Researcher: The target is a tRNA-specific adenosine deaminase from Methanomicrobia, possibly a single domain of it: MDRFMKSAIEEATKGLSEGGIPIGSVLVKESRIIGKGHNQRIQKSDPMAHAEIDCLRNAGRIGSYKDTVLYSTLMPCYLCAGAVVQFGIKKVVVGESRTFEGALQ

The starting binder is a nanobody, numbered sequentially along its chain: QVQLVESGGGLVQAGGSLRLSCAASGSIGYTLAMGWYRQAPGKQRELVATIMRSGTLVYADSVKGRFTISRDNAKNTVYLQMNSLKPEDTAVYYCRHISVPRGDIYDYWGQGTQVTVSS

Modelled complex:
């Protein structure tokens, strides 16, 4: 298993232990994790607190996202796909996509 | 709507074994995770074990090596094999089912089954 996807799964398990939904994401630049996050919809009572959004918020203002890779344990929804496109994120690697249809083509 | 039916709880002596089952029925949809939490009197509900759709297994440190989670996808059933039981494992065990169809999250809990481990 890819070490970055493993880190995204670790974020998902943090969410699970908090009583939340086990979805995690990490943002990678130059082979380094520069942001991590997990779904916090239950923990924060916030319908917009998706793993990818939490991850991007924790990464913060890094200048450009164009040379980053976003790892997510589940296919991003329309909200998160919009962020990926808006920020010009180079690539998204998804851990589980076979039975869940997200917004990405 | 998903219904969860738990079974397999009971009274057992320390060192003994129990197997919990949780059968899911209804409009299940896309299953993200199935697992078990427990709550002892006066304590917060805590994770015991979860099996994610990917096959990833998550265990609380206190049960690693003693408990095994497994699933039968054809029956939409998750099992918890509990070996080498200790009095500290005494709790109500709750099945949890997380379904994520089309961007919505559905989080279901069973009614709970009592596990009592006598010394």

Where do they meet?

Modeller: On a largely nonpolar target surface, including helical T13 and L16 and the loop from G19 to I23. All three binder CDRs and framework Y37 take part. Every structure and effect here is a computational prediction, unconfirmed by experiment. Each step is compared with the parent, the best design so far.

Researcher: What does M34R do in CDR1?

Modeller: Predicted binding is about the same. Neither methionine nor arginine keeps steady contact with the target, and the parent stays.

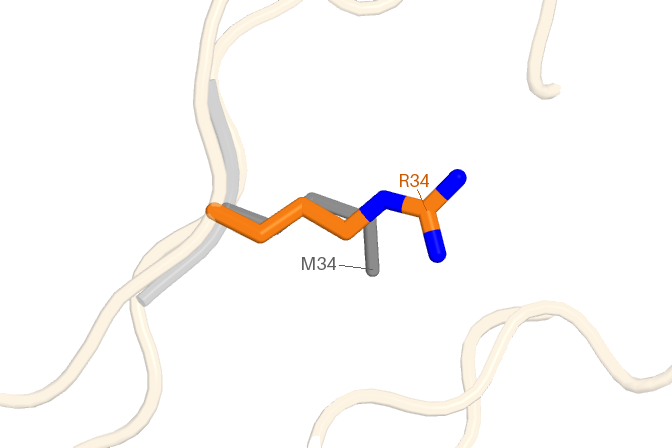
M34R, with no target residue near enough to draw; close-ups show old side chains gray, new ones orange and target residues blue. The close-ups each come from a single predicted structure, whose polar contacts are dashed; the description keeps to bonds found in a majority of the models.

Researcher: And Y30R in CDR1 with T50R in CDR2?

Modeller: The modelled interaction gets far weaker. In the parent, Y30 lies against target L74 and T99, and T50 against L16. The variant cannot be placed reliably. Long, charged side chains may suit those leucines poorly, though either swap could be responsible.

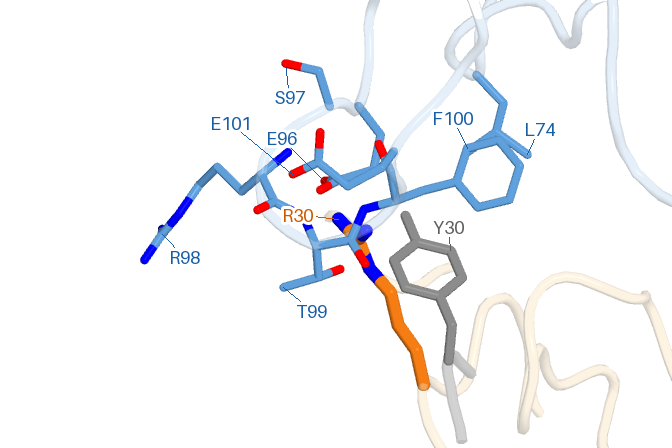
Y30R laid onto the parent's pose, near target L74, E96, T99 and F100.

Researcher: What about I98G in CDR3?

Modeller: It is predicted to diminish binding sharply. I98 rests on target I21 and P22, and without it no dependable pose emerges. Glycine probably leaves that hydrophobic surface uncovered and loosens the loop.

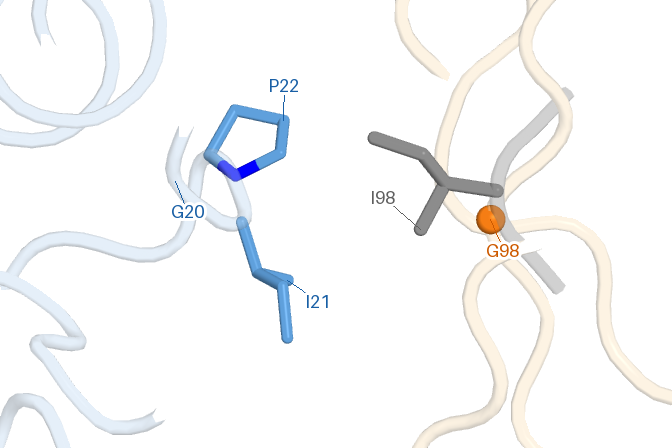
I98G beside target G20, I21 and P22.

Researcher: R96N with G103L, both in CDR3?

Modeller: That ranks lower, and its pose is uncertain. R96 hydrogen-bonds to the target backbone at G19 and G20, while G103 only grazes target F100. Asparagine may be too short for those bonds, but the leucine could also be at fault.

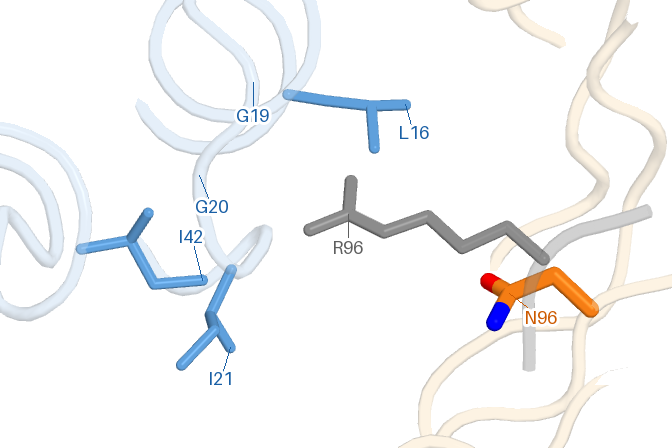
R96N near target L16, G19, G20, I21 and I42.

Researcher: How does R53V fare in CDR2?

Modeller: The ranking hardly moves, so the parent stays. Valine leans on target E96 as arginine does, and binder T56 picks up target I9. The positive charge seems dispensable.

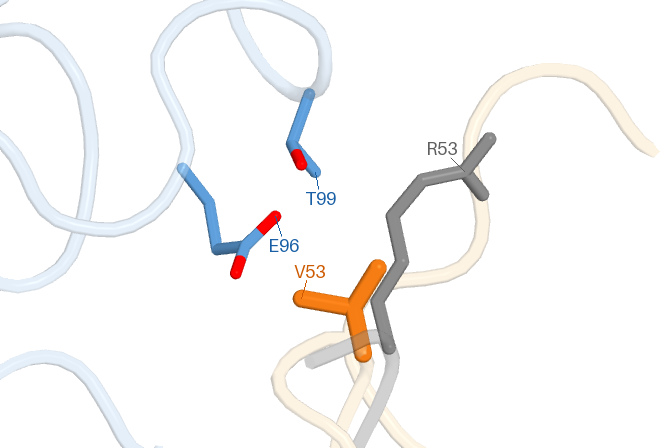
R53V with target E96 and T99.

Researcher: And L32G in CDR1?

Modeller: It is expected to hurt. L32 covers target P22 and I23, and the glycine variant finds no clear pose, plausibly because that nonpolar packing is gone.

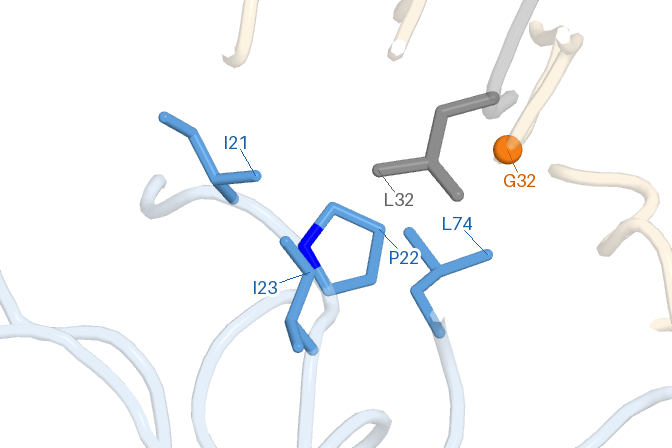
L32G near target I21, P22, I23 and L74.

Researcher: What of L32M with V58M in CDR2?

Modeller: This variant is predicted to bind more weakly, and its placement is unreliable. The parent has L32 on target P22 and I23, and V58 on T13 and L16. Flexible methionines may fit less snugly than branched side chains, though their effects cannot be separated.

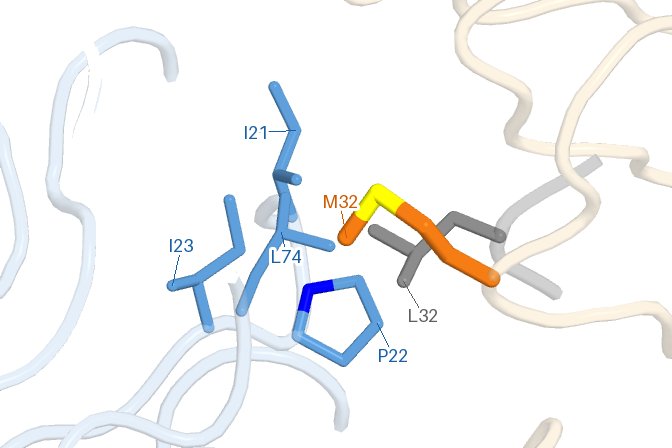
L32M near target I21, P22, I23 and L74.

Researcher: What happens with I98V?

Modeller: The modelled interaction holds level, and the parent stays. The shorter valine keeps target P22 but loses I21. Meanwhile binder D104 forms a salt bridge with target R41 and binder I105 reaches I23, which may compensate.

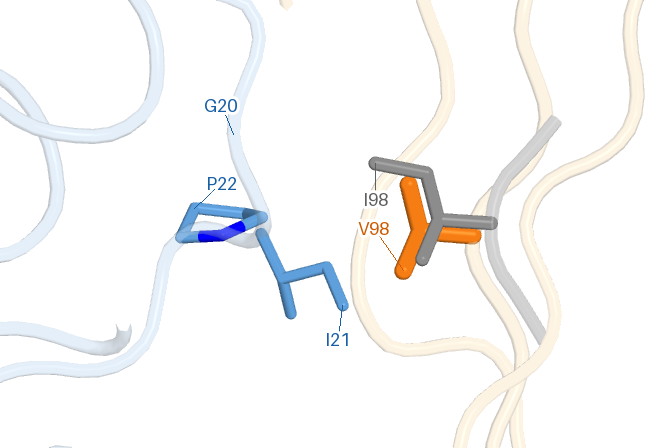
I98V beside target G20, I21 and P22.

Researcher: Y30L and T50Y, together with P101M in CDR3?

Modeller: They rank about even with the parent and are not kept. Leucine 30 loses target T99 and only brushes L74, tyrosine 50 stays on L16, and position 101 has no steady contact either way. Binder L32 trades P22 for L74, T56 gains I9, and V58 leaves L16. Gains and losses may cancel.

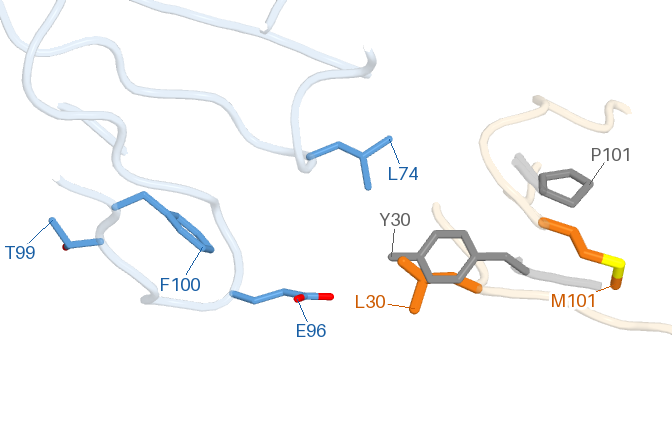
Y30L and P101M, with target L74, E96, T99 and F100.

Researcher: S54T in CDR2?

Modeller: No real change in binding is predicted. Serine just skims target E96, and threonine has no lasting contact.

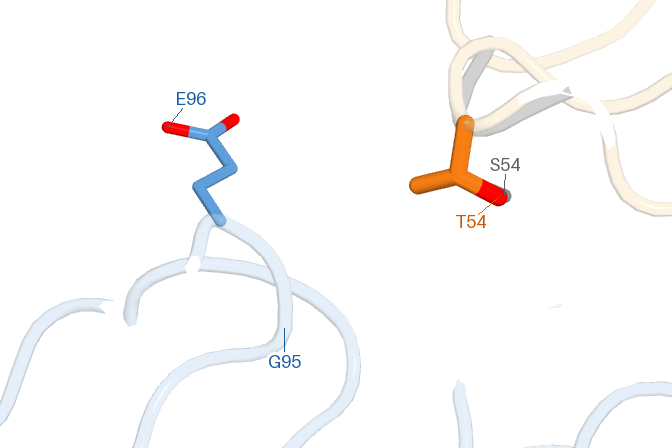
S54T near target G95 and E96.

Researcher: And P101M alone?

Modeller: It is predicted to boost binding, and this becomes the parent. Neither residue touches the target steadily, so the effect looks indirect: removing proline's backbone constraint may let the binder settle differently. Binder L32 shifts from target P22 to L74, M52 gains L16, and T56 gains I9.

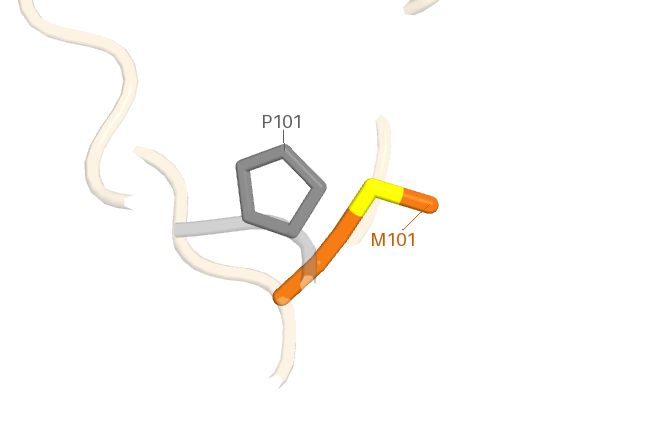
P101M, with no target residue near enough to draw.

Researcher: What does L32H do?

Modeller: The modelled interaction gets weaker. Histidine keeps leucine's contacts with target I23 and L74 and adds a hydrogen bond to the P22 backbone, but binder M52 loses L16. That bond may not repay the cost of burying a polar ring.

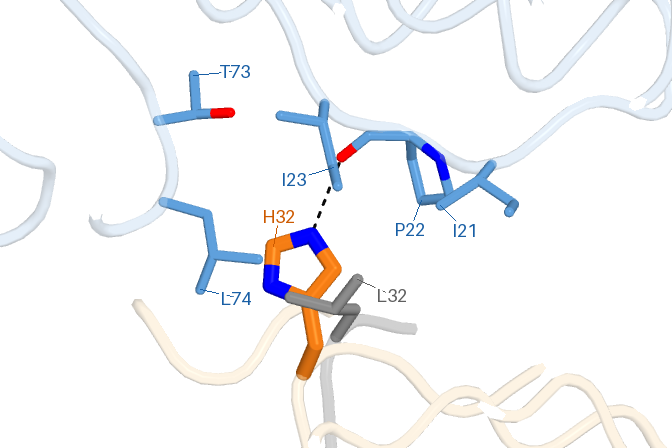
L32H among target I21, P22, I23, T73 and L74.

Researcher: How about S54G, I98F and, in CDR3, Y106F?

Modeller: This design is predicted to bind more tightly, and all three swaps carry forward. F98 keeps target I21 and P22 and extends to L16 and G20. Position 54 goes from grazing I9 to grazing E96, and 106 has no steady contact before or after. Binder L32 returns from L74 to P22 and D104 pairs with R41, while R96 loses its bond to G20. The ring's broader coverage is a plausible cause, but this step does not isolate it.

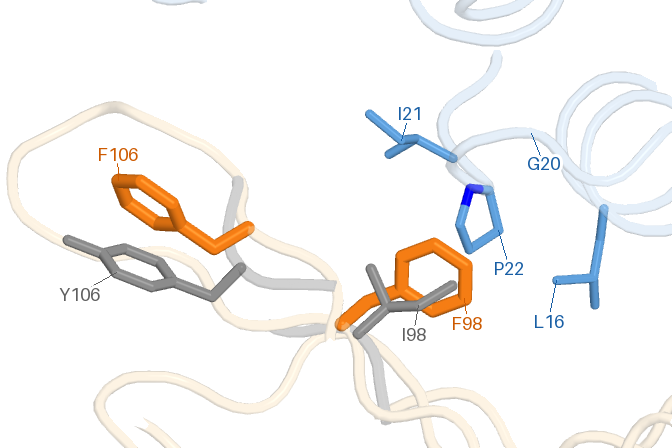
I98F and Y106F, with target L16, G20, I21 and P22.

Researcher: M52L in CDR2 with F98L?

Modeller: The pair ranks lower. Leucine 52 settles on target P22, where methionine lightly touches A12, T13 and P22. Leucine 98 holds only P22, giving up L16, G20 and I21. Binder R96 regains G20, but D104 loses its salt bridge. The shrunken coverage at 98 is the likelier cause.

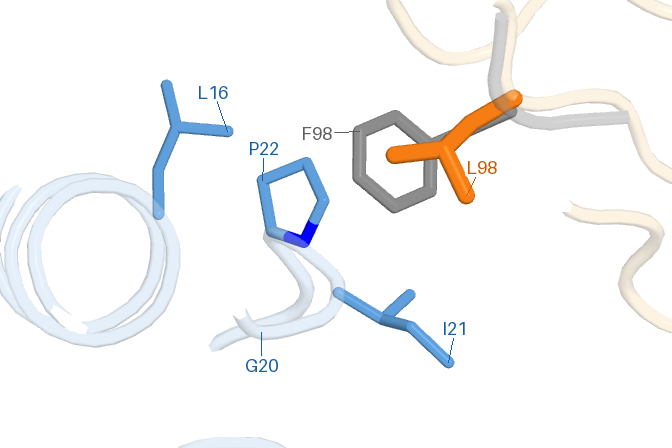
F98L beside target L16, G20, I21 and P22.

Researcher: And L32H, M52L and M101P together?

Modeller: Predicted binding is roughly unchanged, so the parent stays. H32 bonds to the target's P22 backbone and trades I23 for L74, L52 sits on P22, and 101 still has no steady contact. Binder Y30 gains E96 and R96 regains G20, which F98 loses. Histidine 32 and proline 101 each fare worse in earlier comparisons, and the contacts do not clearly explain this tie.

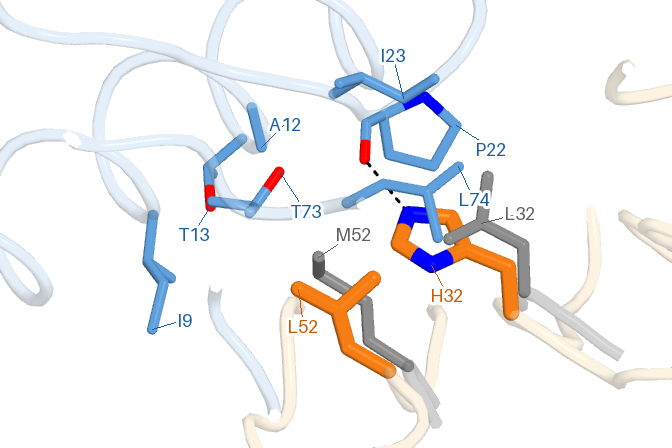
L32H and M52L, with target A12, T13, P22, I23 and L74.

Researcher: What about T50G with T56I, both in CDR2?

Modeller: The modelled interaction gets stronger, making this the parent. Glycine 50 mostly withdraws from target L16, isoleucine 56 keeps threonine's contact with I9, and binder M52 now presses on T13. Isoleucine is a more hydrophobic partner for I9, and glycine may let CDR2 nestle against the helix, but neither can be credited alone.

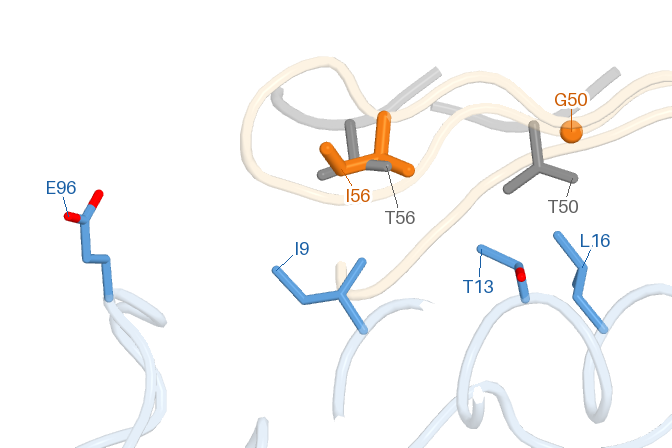
T56I and T50G, with target I9, T13, L16 and E96.

Researcher: Y30F, L32I and G50N?

Modeller: Together they are expected to hurt. Position 30 moves from brushing target E96 to lying on F100. I32 keeps I23 but exchanges P22 for L74, and N50 contacts L16 more fully than glycine, while binder M52 loses T13. Refilling position 50 may displace CDR2, though the CDR1 swaps could matter as much.

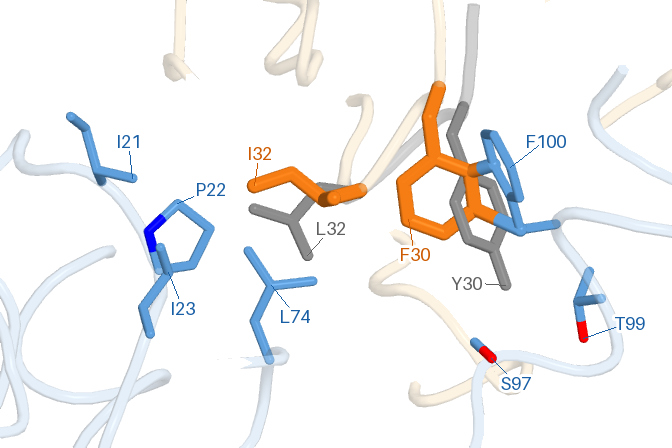
L32I and Y30F, with target P22, I23, L74 and F100.

Researcher: What do R96Y and F98Y do?

Modeller: The variant is predicted to bind far more weakly. Y96 rests on target L16, giving up arginine's bond to the G19 backbone. Y98 keeps the phenylalanine's contacts, adds I42, and hydrogen-bonds to the backbone at G19 and G20. Binder A33 takes over P22 from L32, and Y37 bonds to G19. These richer contacts do not explain the drop; losing arginine or burying hydroxyls may be costly.

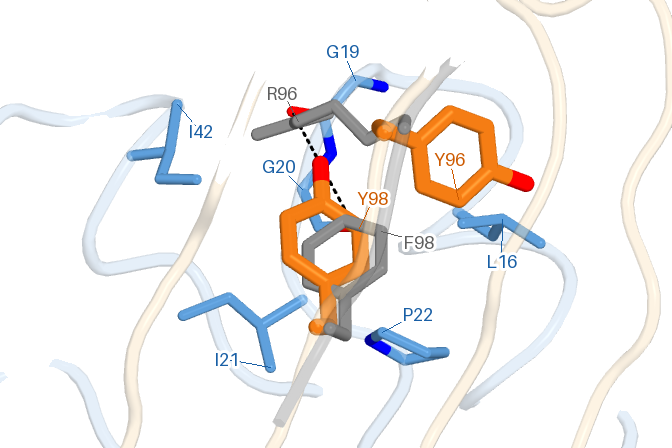
F98Y and R96Y, with target L16, G19, G20, I21, P22 and I42.

Researcher: And M52L alone?

Modeller: It ranks about the same, and methionine stays. M52 fits against target A12, T13 and L16, whereas leucine only skims those and P22. This tolerance points to F98L as the trouble in the earlier pair, although the parent differs.

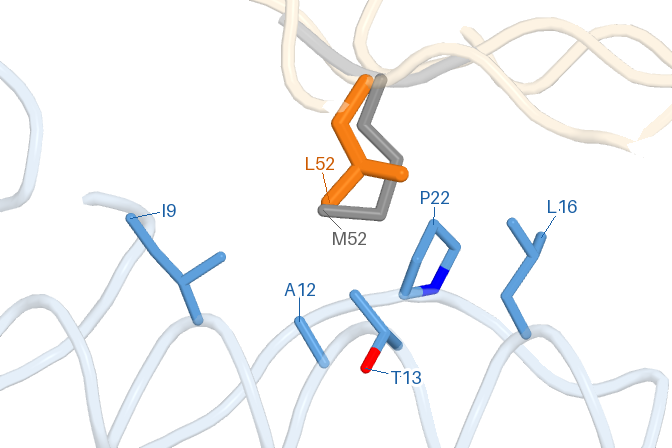
M52L near target I9, A12, T13, L16 and P22.

Researcher: Which design comes out best overall?

Modeller: The one carrying T50G, S54G, T56I, I98F, P101M and Y106F. It ranks far higher than the start, with moderate confidence in its predicted interface: QVQLVESGGGLVQAGGSLRLSCAASGSIGYTLAMGWYRQAPGKQRELVAGIMRGGILVYADSVKGRFTISRDNAKNTVYLQMNSLKPEDTAVYYCRHFSVMRGDIFDYWGQGTQVTVSS

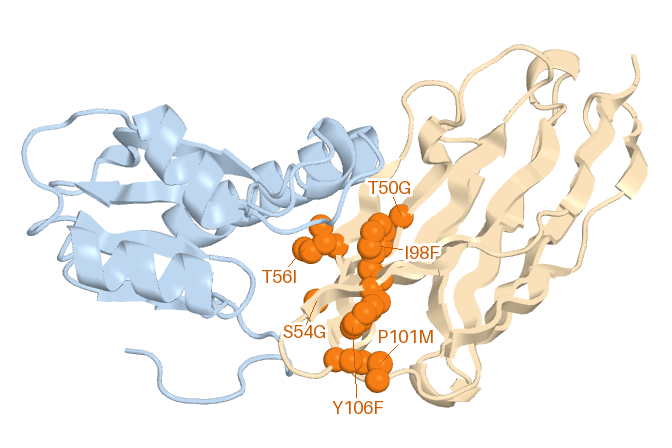
The final complex, target pale blue and binder pale orange, with side chains that differ from the start as orange spheres.

Researcher: So what does this target want from a binder?

Modeller: The predictions favor hydrophobic coverage of its helix and the adjoining loop. Binder F98 spans target L16 and G20 to P22, L32 covers P22 and I23, and I105 meets I21, I23 and L74. Along the helix, I56 meets I9, while M52, V58 and framework L47 gather around L16; leucine also serves at 52. On the polar side, binder R96 and Y37 bond to the target backbone at G19 and L16, and D104 pairs with R41.

The predictions also favor methionine over proline at binder position 101, and glycine at 50 when paired with I56. They disfavor glycine at 32 or 98, and arginines at 30 and 50 together. Histidine at 32 is at best neutral, in combination. Both variants lacking R96 rank lower, though each carries another swap, so keeping it is the cautious choice. Extra hydrogen bonds alone do not ensure tighter predicted binding.